The binder, a nanobody, covered a largely helical surface of the ribosomal subunit interface protein from Candidatus Doudnabacteria, where a hydrophobic patch lay among charged side chains. All complexes described here were modelled, and every binding outcome is a prediction rather than a measurement.

Target: MNITIKTTNFKLTNAIREYVENKLKSLYRHSGKLQIARIELEFLETKHTGEKYRAEATVDAPHAVYRAESTMTDLYASIDTLIPKIVTQIEKNKEKSVSKNRKAQRELKAQQ

Starting nanobody, numbered sequentially rather than by an antibody scheme: EVQLVESGGGLVQAGGSLRLSCVASGITISGKTLAWYRQPPGNERDWVATIKPDGAEYADSVKGRFTVSRDNAKNTLYLQMNSLEPEDTATYYCWDNYNLIWGQGTLVTVSS

The predicted pose of the binder on its target:
Amino acid sequence: MNITIKTTNFKLTNAIREYVENKLKSLYRHSGKLQIARIELEFLETKHTGEKYRAEATVDAPHAVYRAESTMTDLYASIDTLIPKIVTQIEKNKEKSVSKNRKAQRELKAQQ
Amino acid sequence: EVQLVESGGGLVQAGGSLRLSCVASGITISGKTLAWYRQPPGNERDWVATIKPDGAEYADSVKGRFTVSRDNAKNTLYLQMNSLEPEDTATYYCWDNYNLIWGQGTLVTVSS
Repeated sequence: MNITIKTTNFKLTNAIREYVENKLKSLYRHSGKLQIARIELEFLETKHTGEKYRAEATVDAPHAVYRAESTMTDLYASIDTLIPKIVTQIEKNKEKSVSKNRKAQRELKAQQ
Repeated sequence: EVQLVESGGGLVQAGGSLRLSCVASGITISGKTLAWYRQPPGNERDWVATIKPDGAEYADSVKGRFTVSRDNAKNTLYLQMNSLEPEDTATYYCWDNYNLIWGQGTLVTVSS
């Protein structure tokens, strides 16, 4: 899986890069077909909301694109809460595909 | 073969309390990061609390009312929910941050 990381309004350190890369590599546990992951990390500061970090992921597979966003007061918390959202989408897509295949096979048998 | 099984959900009056359990099998939870999420009806899953080896973190909406803890001997994660409000109504899920695994969920309904 090819991983790209873009940061806005703060420096991408080696520690942040390694944390993100290790988390994304663990997604292979759920799908070995993941190809590209684009990660955007942004530091947000306003007088009304205070300091926050936005994490956004776009993960490409041959027949699916998984997208998620999370915003927390801590960067690592934003990354940590982003990952479950991607896993949920991967699992839903796998369940949908398996169910669709089983239904199609039953319908083909019924036509015979 | 990692499984997380939540229990302890039910119907409770506003102001009441519940304790949720998440029993893990296939892993040892000691020294690991686990979390609670919740999915209100018709909404996405929201982060509730995380327990780490060195402490716990809570969403602003539950701070002071909810406590996450673990019993290593029983390999079980807990969520003590006090001062429940109708907006706490959701299906509650356990999350393993290392294996990236969801539990199946337990429903909590808080009536006014």

At the start, the binder's framework residue Y37 rested on target P84, W47 on M72 and T81, and W102 on P84, with a hydrogen bond to T88. CDR3 supplied the other contacts. Below, replaced residues belong to the binder and their partners to the target.

The first mutant was T33→S + Y98→S + L100→P. T33 in CDR1 had no stable partner. In CDR3, Y98 grazed R29, while L100 lay against S26, L27 and I83 and hydrogen-bonded to H30 through the backbone. Relative to the starting design, the mutant probably bound far worse. It could not be placed reliably. Proline may have distorted the loop, although its effect was not isolated.

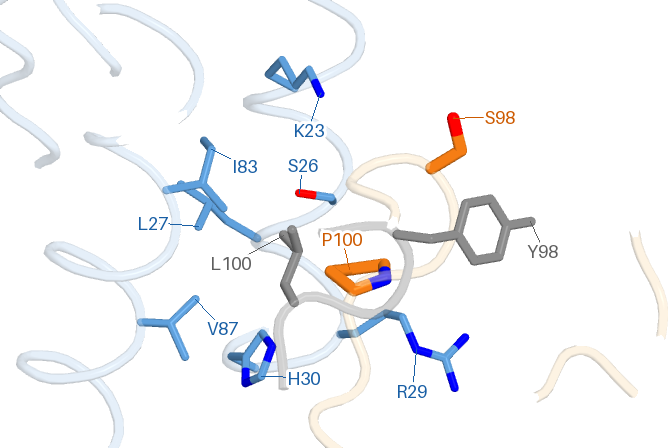
L100→P and Y98→S near target S26, L27, R29 and H30, with old side chains gray, new ones orange and target residues blue. Only one of the repeated predictions is pictured each time, with dashes for its possible hydrogen bonds; the text follows the consensus of the predictions, so the two can differ.

N97→S + N99→Y + L100→Y altered L100 and two CDR3 asparagines, N97 hydrogen-bonded to K23 and N99 backbone-bonded to R29. In silico, this looked like a downgrade. No dependable pose emerged, possibly because two aromatic rings crowded the loop.

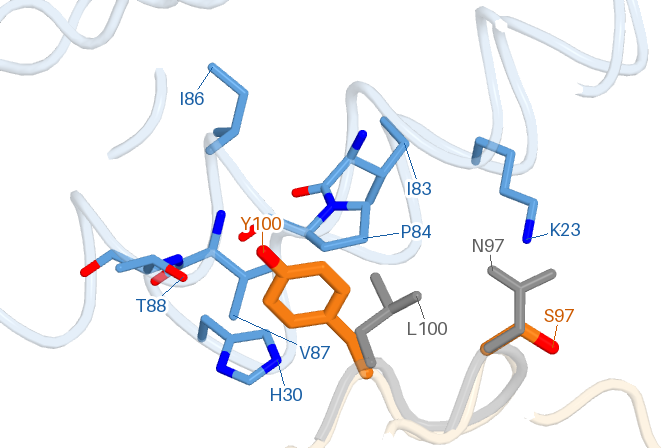
L100→Y and N97→S, overlaid on the earlier pose, near target K23, H30 and I83.

E57→N removed a charge from a CDR2 position with no lasting target contact. Its predicted effect was to reduce binding. The pose became uncertain, which the original contacts did not explain.

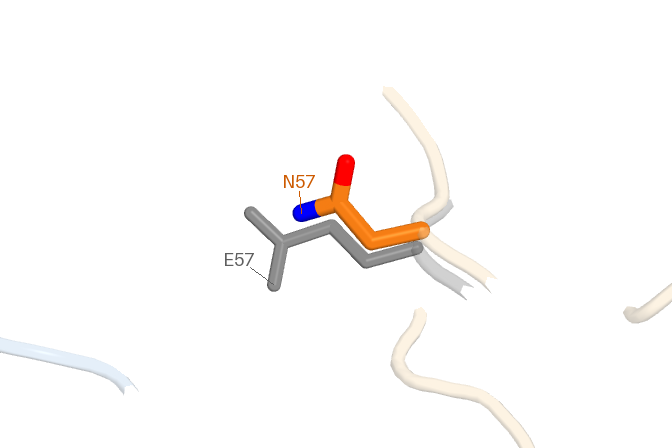
E57→N, with no target residue close enough to show.

G31→D + K52→E + A56→T changed one CDR1 and two CDR2 residues, none in steady contact. The combination sharply lowered predicted affinity. The model found no clear placement; added negative charge or lost glycine flexibility may have contributed.

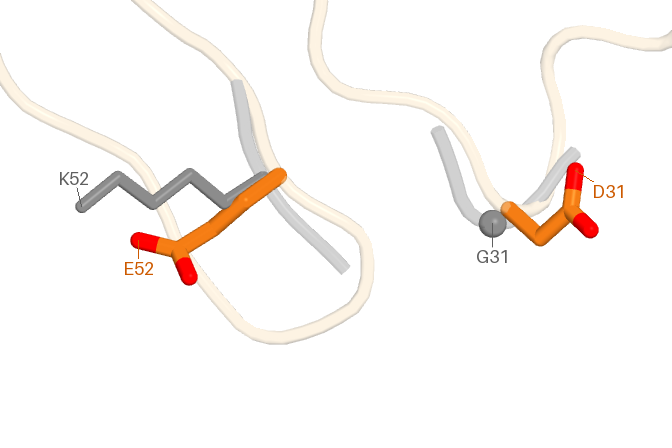
K52→E and G31→D, overlaid on the earlier pose, with no target residue in range.

T33→S + N97→G + Y98→N replaced the non-contacting T33, the K23 partner N97 and the R29-grazing Y98. It was predicted to impair binding severely. The complex was poorly defined. Glycine would remove a side-chain hydrogen bond and might loosen CDR3.

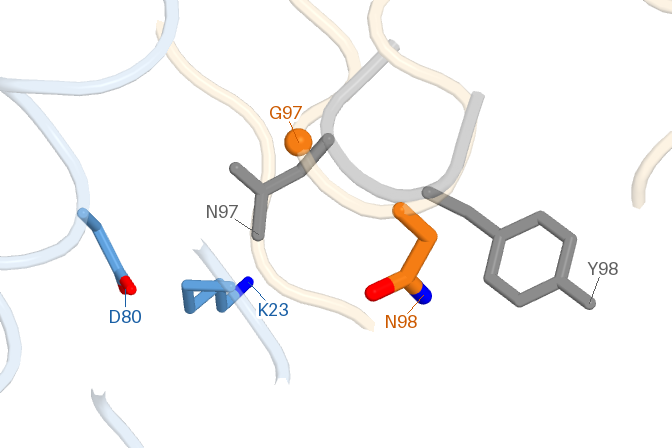
N97→G and Y98→N near target K23 and D80.

N97→Y + N99→Q + L100→Q changed the CDR3 residues bonded to K23, R29 and H30, respectively. Compared with the starting design, it probably bound much more weakly. No reliable arrangement was found, perhaps partly because polar glutamine suited the hydrophobic L27 and I83 poorly.

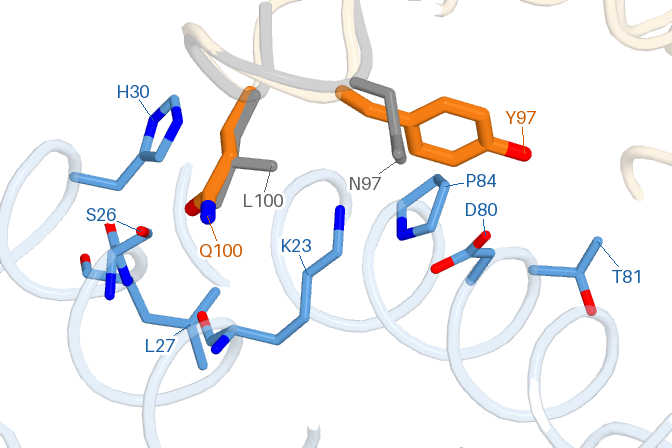
L100→Q and N97→Y, overlaid on the earlier pose, near target K23, L27, H30 and D80.

K52→D + E57→Y + L100→K replaced two non-contacting CDR2 residues and the leucine beside L27 and I83. Computationally, it appeared to be a major downgrade. Its placement was unresolved. Burying lysine would be costly, but the CDR2 replacements could also have been responsible.

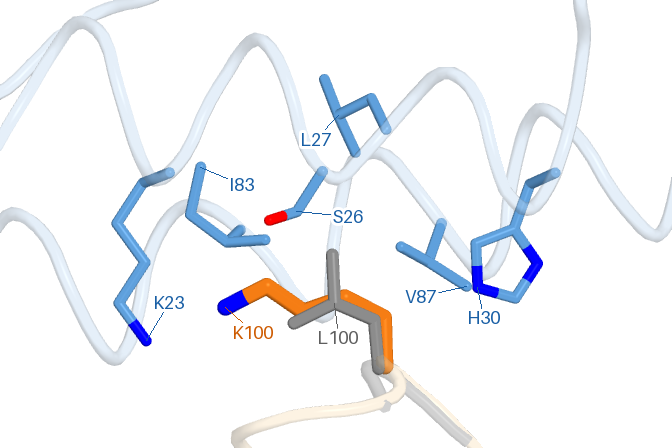
L100→K, overlaid on the earlier pose, near target S26, L27, H30 and I83.

W95→V shrank the CDR3 tryptophan that lay over P84 and V87. The modelled effect was a large reduction in binding. No trustworthy pose remained, suggesting that valine could not replace the broad ring on this hydrophobic patch.

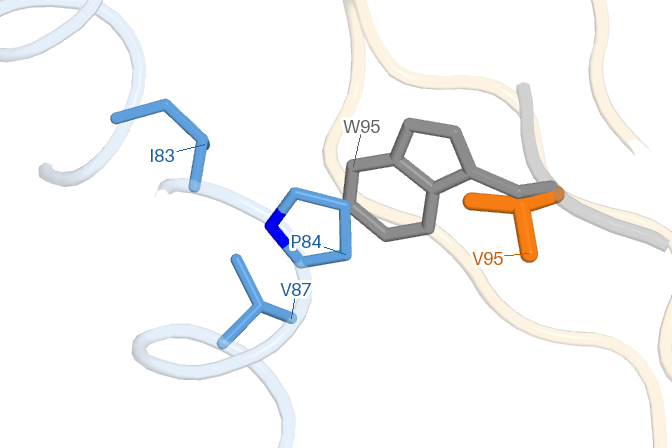
W95→V, overlaid on the earlier pose, near target I83, P84 and V87.

L100→I moved the branch point of the side chain touching S26, L27 and I83. This greatly lowered predicted affinity. The binder had no well-defined position. Branching nearer the backbone may have fitted poorly in this particular design.

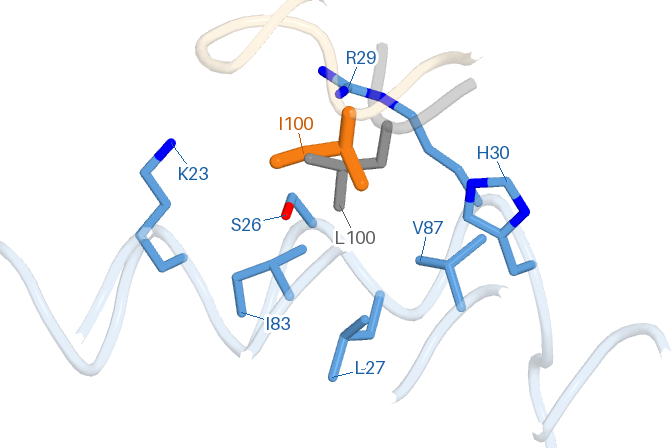
L100→I near target S26, L27, H30 and I83.

T28→N + K32→N + Y98→N replaced two non-contacting CDR1 residues and the tyrosine that brushed R29. It was expected to impair binding. The pose was uncertain, and so little original contact offered no explanation.

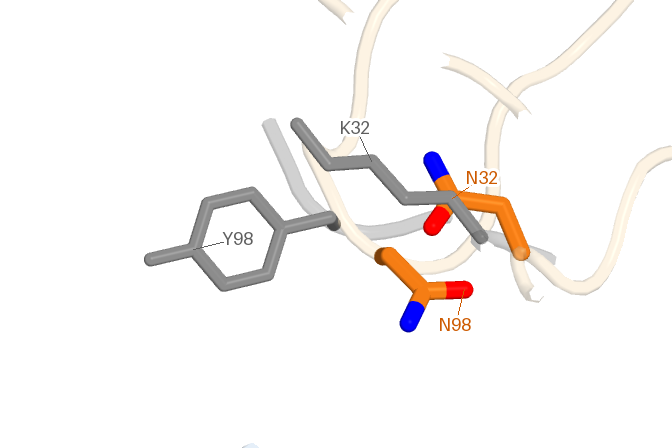
Y98→N and K32→N, with no target residue near enough to draw.

L100→A trimmed the leucine that met S26, L27 and I83. Relative to the starting design, it probably bound about equally well and was not retained. A100 kept only the backbone bond to H30, but binder W95 reached I83, I101 reached R29, and W102 hydrogen-bonded to the P84 backbone. These neighbours may have compensated for the lost side chain.

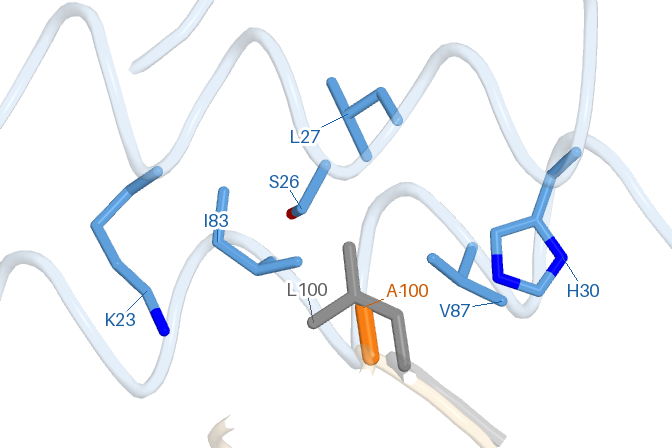
L100→A near target S26, L27, H30 and I83.

Y98→D put an acid in place of the ring that skimmed R29. In silico, it looked like an upgrade, and it became the best design so far. D98 lightly touched K23 and S26. Binder N97 exchanged its side-chain hydrogen bond to K23 for one to D80, while W95 gained I83 and I101 gained R29. A negative charge plausibly suited the basic K23 and R29, although no salt bridge formed.

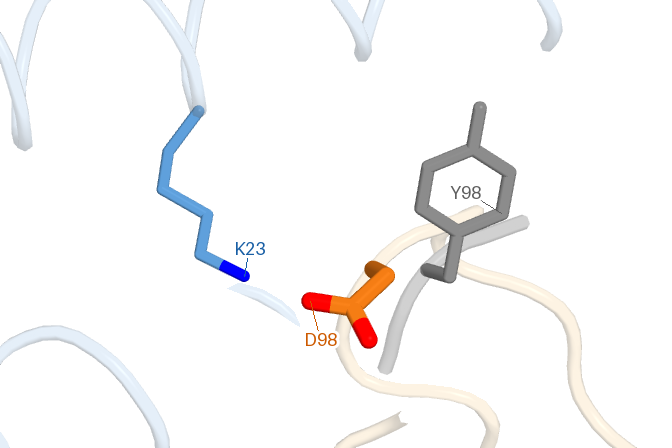
Y98→D near target K23.

L100→Y, made with D98 in place, enlarged the residue contacting S26, L27, I83 and H30. Its computed effect was to reduce binding drastically. The complex could not be modelled with confidence, and the ring was probably too bulky for the site.

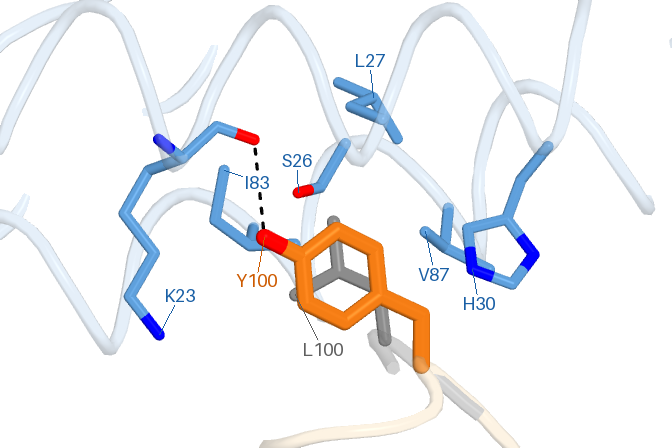
L100→Y near target S26, L27, H30 and I83.

K52→R + E57→N + L100→I combined replacements at two non-contacting CDR2 positions with one at the leucine beside L27 and I83. This raised predicted affinity, and all three were carried forward. The pose shifted: R52 formed salt bridges with D74 and D80 and lay against Y76, N57 met D74 and A77, and I100 touched S26, H30 and V87. Binder D98 gained a salt bridge to K23, whereas W95 lost I83 and V87, and N97 lost its backbone bond to K23.

Arginine and a neutral residue at 57 plausibly complemented the target's aspartates. E57→N and L100→I had each been unfavorable alone in the starting design, so their value apparently depended on context. No single replacement could be credited.

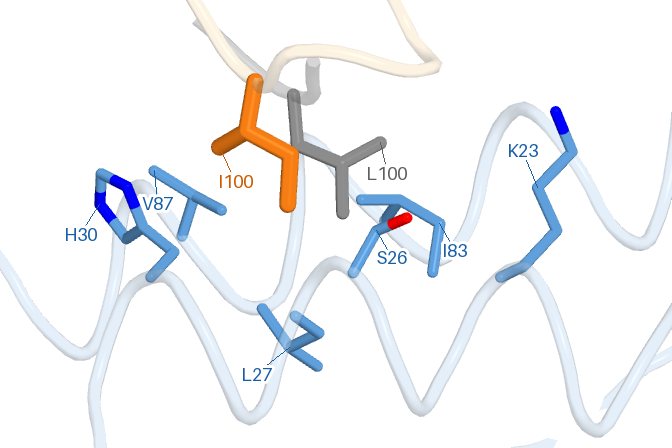
L100→I, one of the three replacements, near target S26, H30 and V87.

K32→E reversed the charge of a CDR1 residue without a stable partner. It was predicted to improve binding and became the best design so far. E32 also made no lasting contact. A longer-range electrostatic effect was possible, but the contacts did not account for the gain.

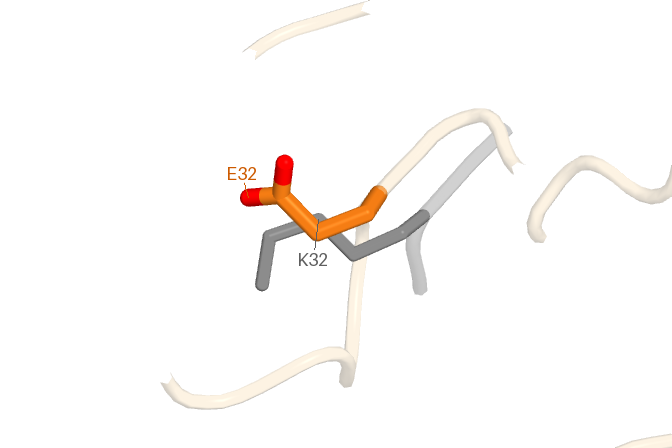
K32→E, with no target residue within drawing distance.

I100→S placed a small polar residue where isoleucine met S26, H30 and V87. Relative to the best design so far, it probably bound far worse. S100 touched and hydrogen-bonded to S26 and made a backbone bond to H30, but lost V87. Binder W95 regained I83 and V87, and N97 bonded to D80, while contacts from W47 to A77, R52 to Y19 and N57 to D74 disappeared. Since alanine had been tolerated earlier, polarity or the shifted pose may have mattered more than size alone.

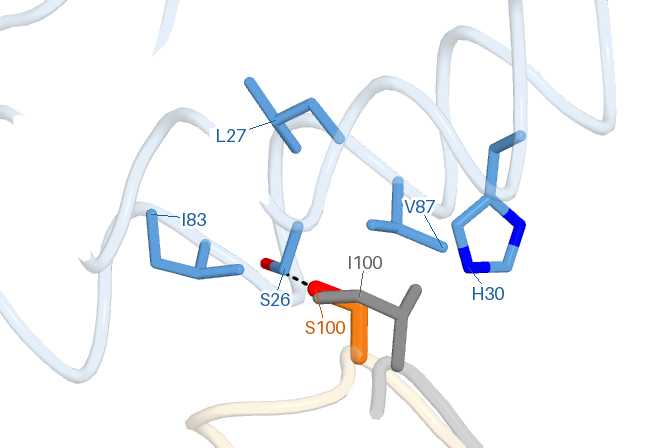
I100→S near target S26, H30 and V87.

N97→E introduced an acid at a residue that by then rested on I83. The modelling indicated a downgrade. E97 kept I83 and formed a salt bridge with K23, but also pressed close to the negatively charged D80. Binder I100 gained L27, while T33 lost a hydrogen bond to K23 and N57 lost D74 and A77. Repulsion from D80 and the lost contacts probably outweighed the new bridge.

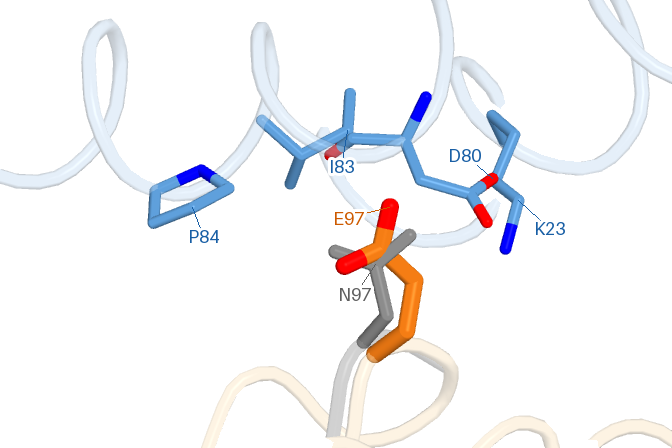
N97→E near target K23, D80 and I83.

R52→D reversed the charge of the arginine that, in the best design so far, lay against Y19 and paired with D80. The predicted effect was a steep reduction in binding. No credible pose was obtained, consistent with an attraction to D80 turning into repulsion.

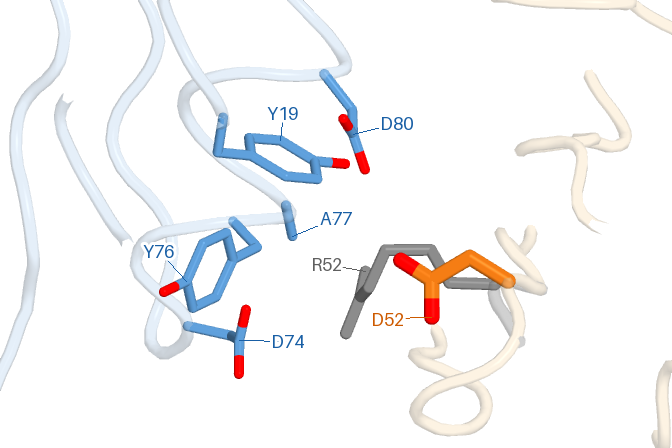
R52→D, overlaid on the earlier pose, near target Y19, D74 and D80.

N57→K lengthened and charged the residue touching D74 and A77. It lowered predicted affinity substantially. K57 stayed against D74 and formed a salt bridge with it, but lost A77. Lysine may have fitted less snugly, although the contacts did not explain so large a decline.

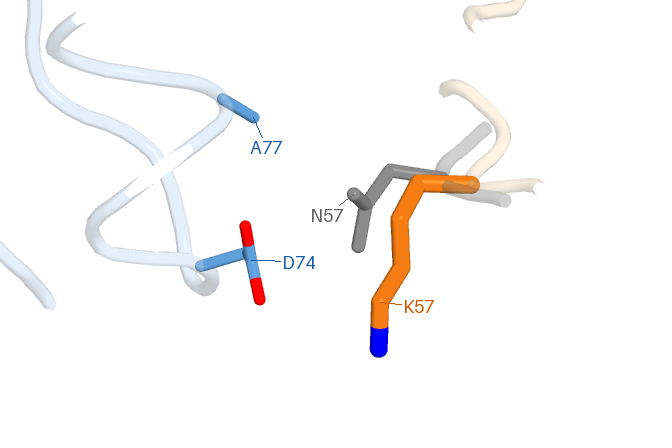
N57→K near target D74 and A77.

The best design overall carried K32→E + K52→R + E57→N + Y98→D + L100→I. It was predicted to bind far better than the starting design, with a moderately confident interface.

Final nanobody: EVQLVESGGGLVQAGGSLRLSCVASGITISGETLAWYRQPPGNERDWVATIRPDGANYADSVKGRFTVSRDNAKNTLYLQMNSLEPEDTATYYCWDNDNIIWGQGTLVTVSS

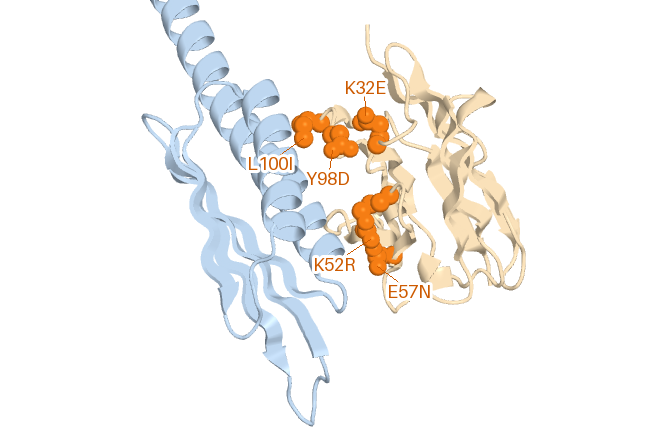
The final complex, with the target pale blue, the binder pale orange and the side chains that differ from the start as orange spheres.

The predictions favored a binder that combined aromatic coverage with well-placed charges. Binder Y37, W95 and W102 converged on target P84, and W47 covered M72, A77 and T81; of these, only W95 was varied, and it appeared to need its large ring. Arginine at 52 suited D80 and Y19, while aspartate at 98 paired with K23, which also hydrogen-bonded to binder T33. Neutral asparagines fitted at 57, against D74 and A77, and at 97, against I83. Position 100 favored an aliphatic side chain beside S26 and H30, with leucine or alanine in the starting pose and isoleucine in the shifted one. Glutamate at 32 was favored without direct contact.

The predictions argued against acids near D80 at binder positions 52 and 97, lysine at 57, valine at 95, and tyrosine or serine at 100. A new salt bridge did not ensure better predicted binding when surrounding contacts were lost.